The target is a SnoaL-like domain protein from Vibrio. The site in question combines helices and strands, with a set of hydrophobic side chains alongside polar and charged ones.

Target sequence: MDNQTIALNALQVLLTNPEFDVAEIEQYFAPSYRQTVNGLELGYDEFVAHVAKLKEDTKNRRVAILACAAEGEHVFTHHQVSADKADGDSVKFEILAHFTLFEGKIVRCQELTRMIQGQAQDEDLGSRH

The binder is a nanobody, starting from this sequence: EVQLVESGGGLVQPGRSLTLSCAASGFLSSTNVVGWYRQAPGKQRELVAAISRSSTYYADSVKGRFTISRDNAKNSIYLQMNSLRPEDTALYYCARILLGAYAHLGDVWGQGTQVTVSS

Modelled complex:
Amino acid sequence: MDNQTIALNALQVLLTNPEFDVAEIEQYFAPSYRQTVNGLELGYDEFVAHVAKLKEDTKNRRVAILACAAEGEHVFTHHQVSADKADGDSVKFEILAHFTLFEGKIVRCQELTRMIQGQAQDEDLGSRH
Amino acid sequence: EVQLVESGGGLVQPGRSLTLSCAASGFLSSTNVVGWYRQAPGKQRELVAAISRSSTYYADSVKGRFTISRDNAKNSIYLQMNSLRPEDTALYYCARILLGAYAHLGDVWGQGTQVTVSS
């Protein structure tokens, strides 16, 4: 299975499976995994805890892959994640992600993320003008 | 269930310092990412600083002036703000930040504490 397929499968499985299962994380991610989100780094156990919390707090999670490219051990995605929160509101995020793989496992992801749909008055850009 | 309560805001002159505190009631795991956001009138809310178990993040506008810290035993998060400027004037929020897993959600927010920097 090539590196691009591994990264895309990891995205899909991690986000859309309704149940949290640490075995899915172990299948795709190395124990040395580090993630950086908008400049903040998370270690493996922090990442595992965040996946668990995400699945507890949201439902109907969906991933849309807008573009993907791979070169060697590097996979780059432009994707969106949508979810429903417990309070009934929907959220959508736009992500640019850089995955690095080693021996078929993800060892690093660096991402830039922003919310593009959220709370009603939140960051809606009319007030900045 | 977690509640976050900010304190320590106030009116200060430019160049002075303030320390913001965020007290959590309920369980806040050491693996949770926490941080400080700010929102000035008519502006978007922006992440000012965040802390994970292994790293800290600072917005470029506050690097070298602000320091985030966390005391897990006291269930508290702090923001030390030095060399305050008028553009730091904002409502400051403590938040638990749901990072990782290809999504970024703030899921628990405090009510905010006002910081006003004015001569």

All structures and binding outcomes here come from computer models, and none has been measured. Residues are numbered sequentially along each chain, not by an antibody scheme. Each step is compared with the best design so far, called the reference.

Suppose we swap A103G/H104M into the binder's CDR3. Would that be an upgrade for binding?

Prediction: Yes, an upgrade. H104 hydrogen-bonds to target N38 and rests on F93, whereas M104 lies against target V37 and L40, a plausible home for a flexible, nonpolar side chain. A103 has no steady contact, and G103 only grazes the target. Elsewhere, binder L99 gains contact with target H50, and binder Y102 with T58 and R61. Neither swap can be credited alone, and both enter the reference.

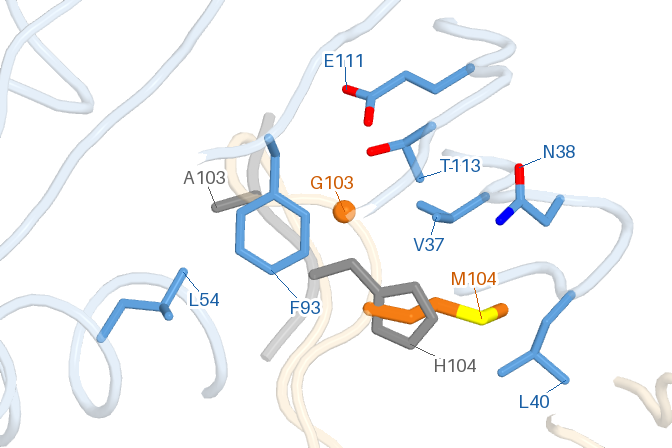
A103G/H104M near target V37, N38, L40 and F93, with old side chains gray, new ones orange and target residues blue. Here and below, any dashes link polar atoms that lie close in one sampled model; only those that persist from model to model count as bonds in the text.

Does binding get worse or better with G100K?

Prediction: Much worse, most likely. In CDR3, G100 just brushes target Q35, V37 and E111. With lysine, the modelled binder has no reliable placement, perhaps because a long, charged side chain is hard to accommodate here. G100 stays.

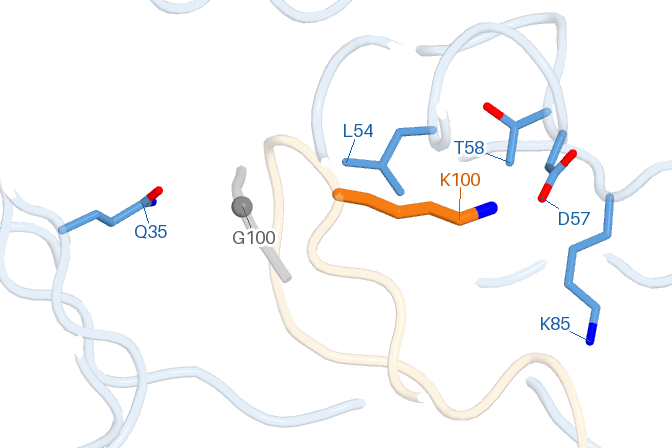
G100K overlaid on the earlier pose, near target Q35, L54, D57 and K85.

If we ordered the R53H variant, should we expect it to bind better or worse than the reference?

Prediction: Worse; binding drops. R53 in CDR2 forms a salt bridge with target D45. Histidine keeps the contacts with target E46, including a backbone hydrogen bond, but loses the bridge, probably because it is shorter and mostly uncharged. Binder L99 and Y102 also lose packing against target H50 and A83, respectively. The reference keeps R53.

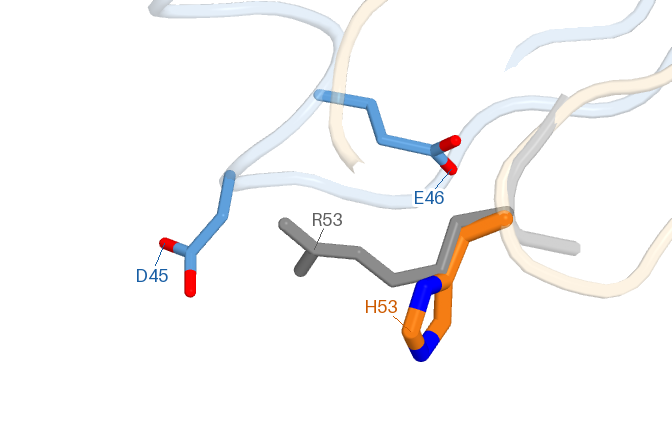
R53H beside target D45 and E46.

Does the A50V/S54A variant still hold onto the target as well as before?

Prediction: No, it holds on far less well. In the reference's CDR2, A50 touches target L40, while S54 hydrogen-bonds to target R34 and E46 and leans on E41. The variant's pose is uncertain. Alanine lacks serine's hydroxyl, and valine may crowd L40, but the two effects cannot be separated. Both swaps are dropped.

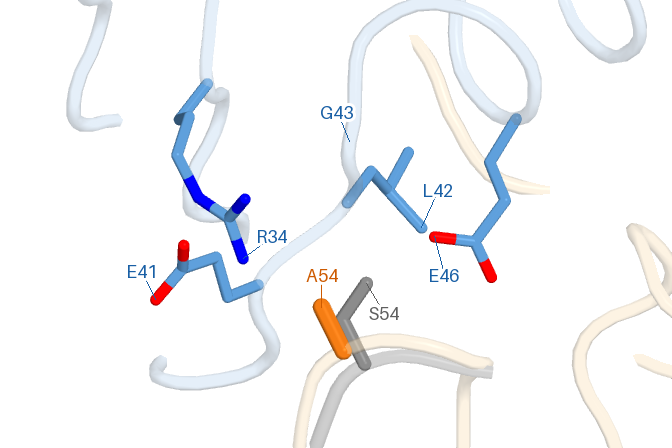
S54A with target R34, E41 and E46.

What is the binding consequence of G100P?

Prediction: None. Proline trades glycine's glancing contacts for packing against target L54. Binder Y102 shifts too, leaving target L54 and T58 for I95 and E111, and the gains and losses may cancel. Position 100 thus seems to tolerate a compact, neutral residue much better than lysine. The reference is unchanged.

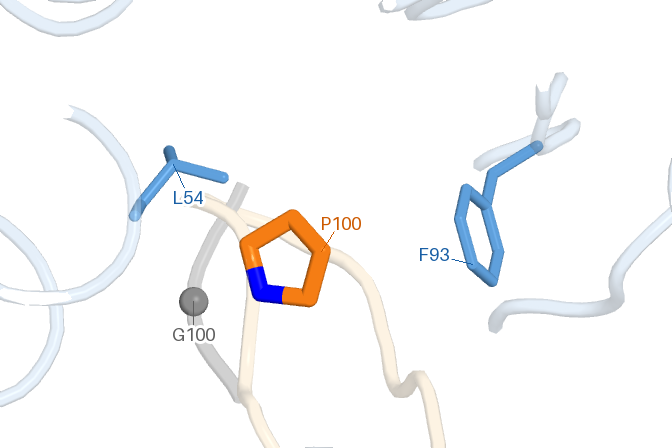
G100P near target L54 and F93, with the old binder overlaid on the new pose.

Does the S55I variant lose affinity for the target?

Prediction: Yes, a large loss is expected. S55 in CDR2 sits against target E41 and hydrogen-bonds to its backbone. Isoleucine adds bulk and has no hydroxyl to offer, which may be why the variant finds no convincing pose. Serine remains.

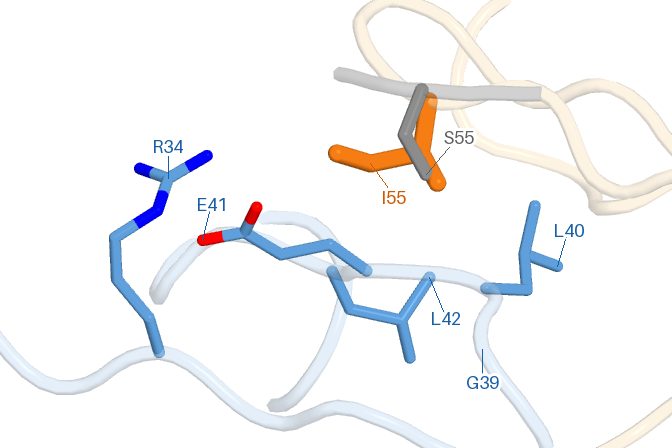
S55I overlaid on the earlier pose, near target G39, L40 and E41.

Suppose someone swaps in L99E/G106D. Is that an upgrade?

Prediction: No, a steep downgrade. L99 in CDR3 nestles among target V37, L40, L42 and H50, with a backbone hydrogen bond to H50, while G106 only skims target Q119. The variant cannot be placed with confidence. Putting a charge into leucine's largely nonpolar surroundings is a likely cost, though the aspartate could contribute as well. Neither swap is kept.

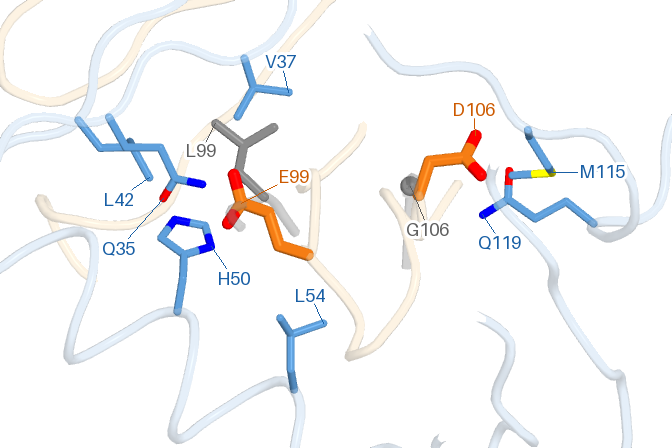
L99E/G106D overlaid on the earlier pose, near target V37, L42, H50 and Q119.

Is binding worse or better with Y102R?

Prediction: Worse, most likely. Y102 in CDR3 touches target L15, L54, V81, A83 and F93, as well as R61 and T58, and hydrogen-bonds to T58. Arginine leaves the pose in doubt. Its charge presumably suits this mostly hydrophobic patch less well than an aromatic ring does, so the reference stands.

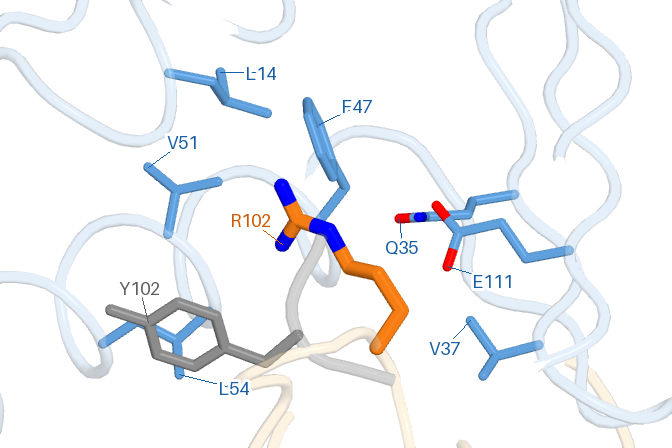
Y102R overlaid on the earlier pose, near target Q35, F47, L54 and E111.

Say we are deciding whether to order A101L. Does it bind better or worse than the reference?

Prediction: Better; modelled binding improves. Alanine at this CDR3 position reaches only target L15. Leucine also reaches L11, L14 and F47, apparently filling hydrophobic space that a methyl group leaves empty. The backbone of binder G100 gains a hydrogen bond to target Q35 as well. A101L joins the reference.

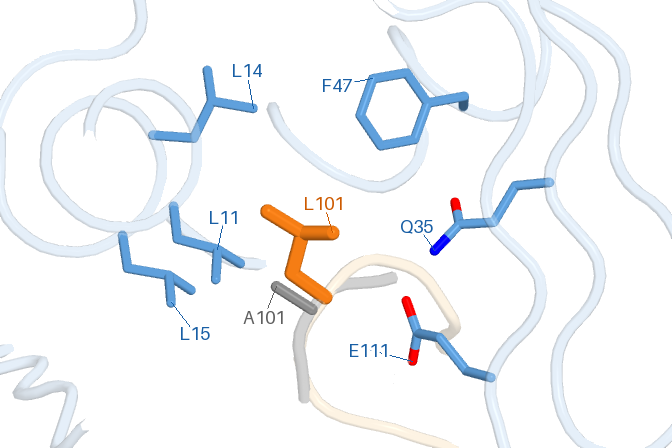
A101L among target L11, L14, L15 and F47.

Does the binder hold on as well as before with L101I?

Prediction: Yes, about as well. Isoleucine keeps target L14, L15 and F47 but gives up L11, and binder Y102 loses its packing against target R61. Hydrophobic bulk seems to matter more here than where the side chain branches. With no clear gain, L101 stays.

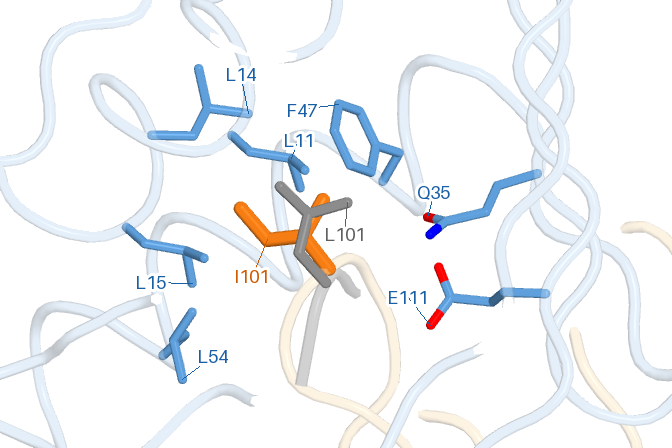
L101I with target L11, L14, L15 and F47.

What verdict describes the effect of Y102F on binding?

Prediction: Improvement. Removing the hydroxyl gives up hydrogen bonds to target T58 and R61. The ring keeps target L15, L54 and V81 and adds S82, A83, V91 and F93, suggesting that it settles more fully into nonpolar surroundings. Next door, binder L101 gains target F29 and C109 while losing L14, and the bond from binder G100 to target Q35 disappears. Better packing can apparently outweigh lost hydrogen bonds. Y102F is carried forward.

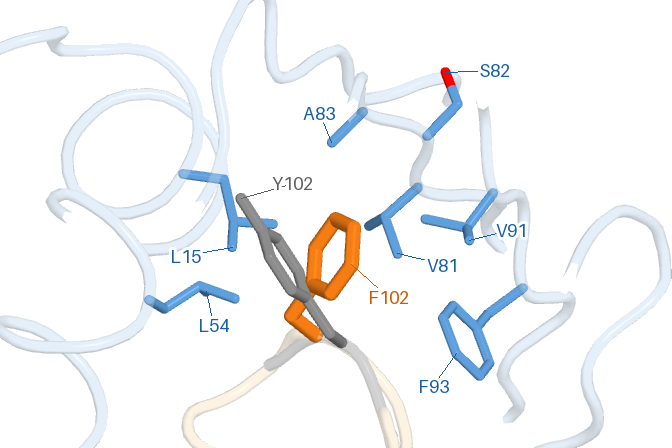
Y102F among target L15, L54, V81, A83, V91 and F93.

Does the N32D variant lose affinity?

Prediction: No, it gains predicted affinity. N32 in CDR1 makes only faint contact with target H50. Aspartate is nearly the same size but negatively charged, and it forms a salt bridge with target K53, the likely source of the gain. The swap becomes part of the reference.

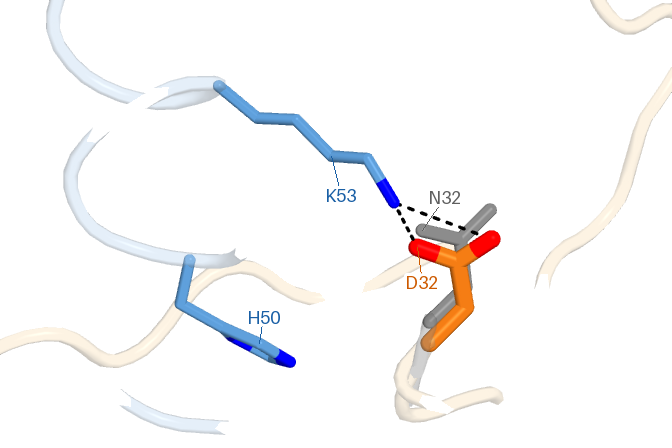
N32D beside target H50 and K53.

Would swapping in L105V be an upgrade?

Prediction: No, a downgrade. L105 in CDR3 spans target V91 and F93, but the shorter valine reaches only F93. Binder R96 also loses a salt bridge with target D57, and binder L101 and M104 lose target F99 and N38, respectively, which suggests a wider shift in the loop. A new hydrogen bond from binder S54 to the backbone of target E41 does not appear to compensate. L105 is retained.

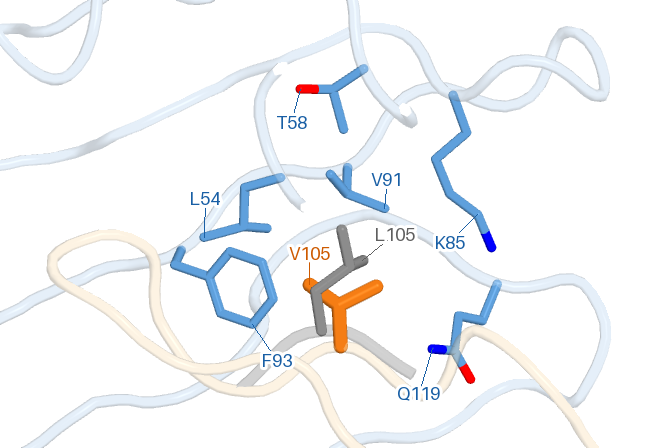
L105V near target K85, V91 and F93.

Does L99Y make binding worse or better?

Prediction: Far worse, most likely. Tyrosine keeps leucine's contacts with target V37 and L42 and the backbone hydrogen bond to H50, and even adds packing against L40 and H50. The only contact lost is between binder L101 and target F99. The contacts do not explain so large a drop, although the bigger ring might strain the fit. Leucine stays.

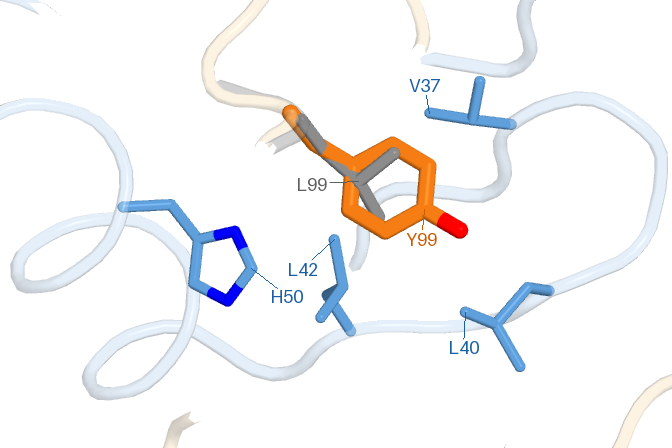
L99Y with target V37, L40, L42 and H50.

Before ordering S55T, should we expect better or worse binding than the reference?

Prediction: Neither; it is about the same. Threonine preserves the hydrogen bond to the backbone of target E41 and adds some packing against that residue. Since threonine branches as isoleucine does, the earlier drop with S55I more likely reflects the missing hydroxyl or greater bulk than branching itself. The reference keeps S55.

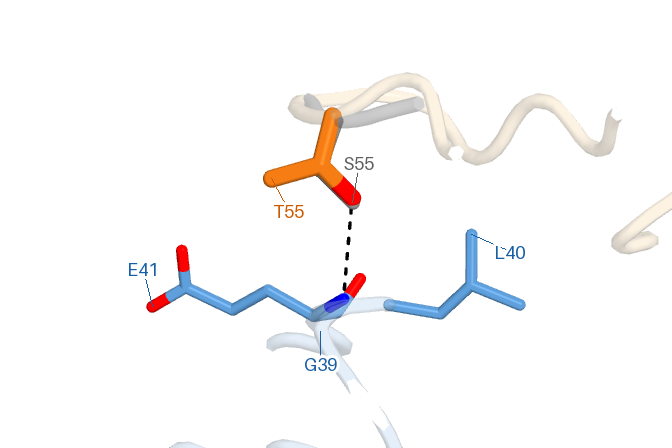
S55T beside target G39, L40 and E41.

The best design overall carries N32D/A101L/Y102F/A103G/H104M. It is predicted to bind far better than the start, and its interface is modelled with confidence.

Final sequence: EVQLVESGGGLVQPGRSLTLSCAASGFLSSTDVVGWYRQAPGKQRELVAAISRSSTYYADSVKGRFTISRDNAKNSIYLQMNSLRPEDTALYYCARILLGLFGMLGDVWGQGTQVTVSS

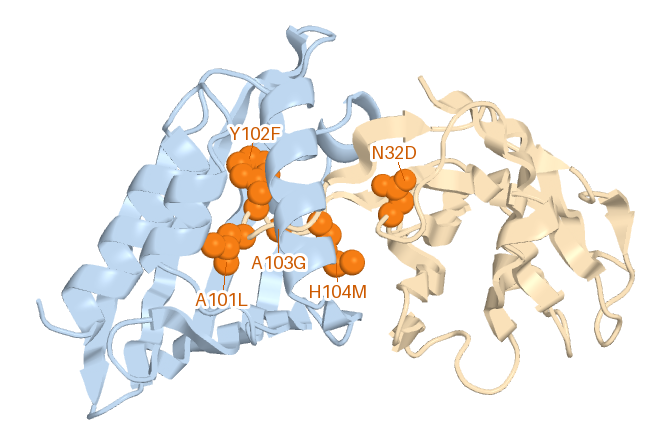
The whole final complex, with the target pale blue, the binder pale orange and side chains that differ from the start as orange spheres.

So what does this target want from a binder? The predictions favor a hydrophobic CDR3 with well-matched side chains. That means leucine or isoleucine at 101, near target F47, and phenylalanine at 102, among target L15, L54, V81 and F93. Leucine is preferred at 99, against target V37 and L42, and at 105, across target V91 and F93. G103 and M104 are favored as a pair, and position 100 accepts glycine or proline.

Around that core, the predictions favor specific polar partners: aspartate at 32 for target K53, arginine at 53 for target D45, and serine or threonine at 55 for the backbone of target E41. Binder A50 and S54, changed only together, are best left alone.

The swaps to avoid, by these predictions, put charge into the CDR3 stretch from 99 to 102, replace the small hydroxyl-bearing residue at 55 with a bulky hydrophobe, or shorten the side chain at 53 or 105. Tyrosine at 99 is disfavored too, a reminder that more contacts need not mean better predicted binding.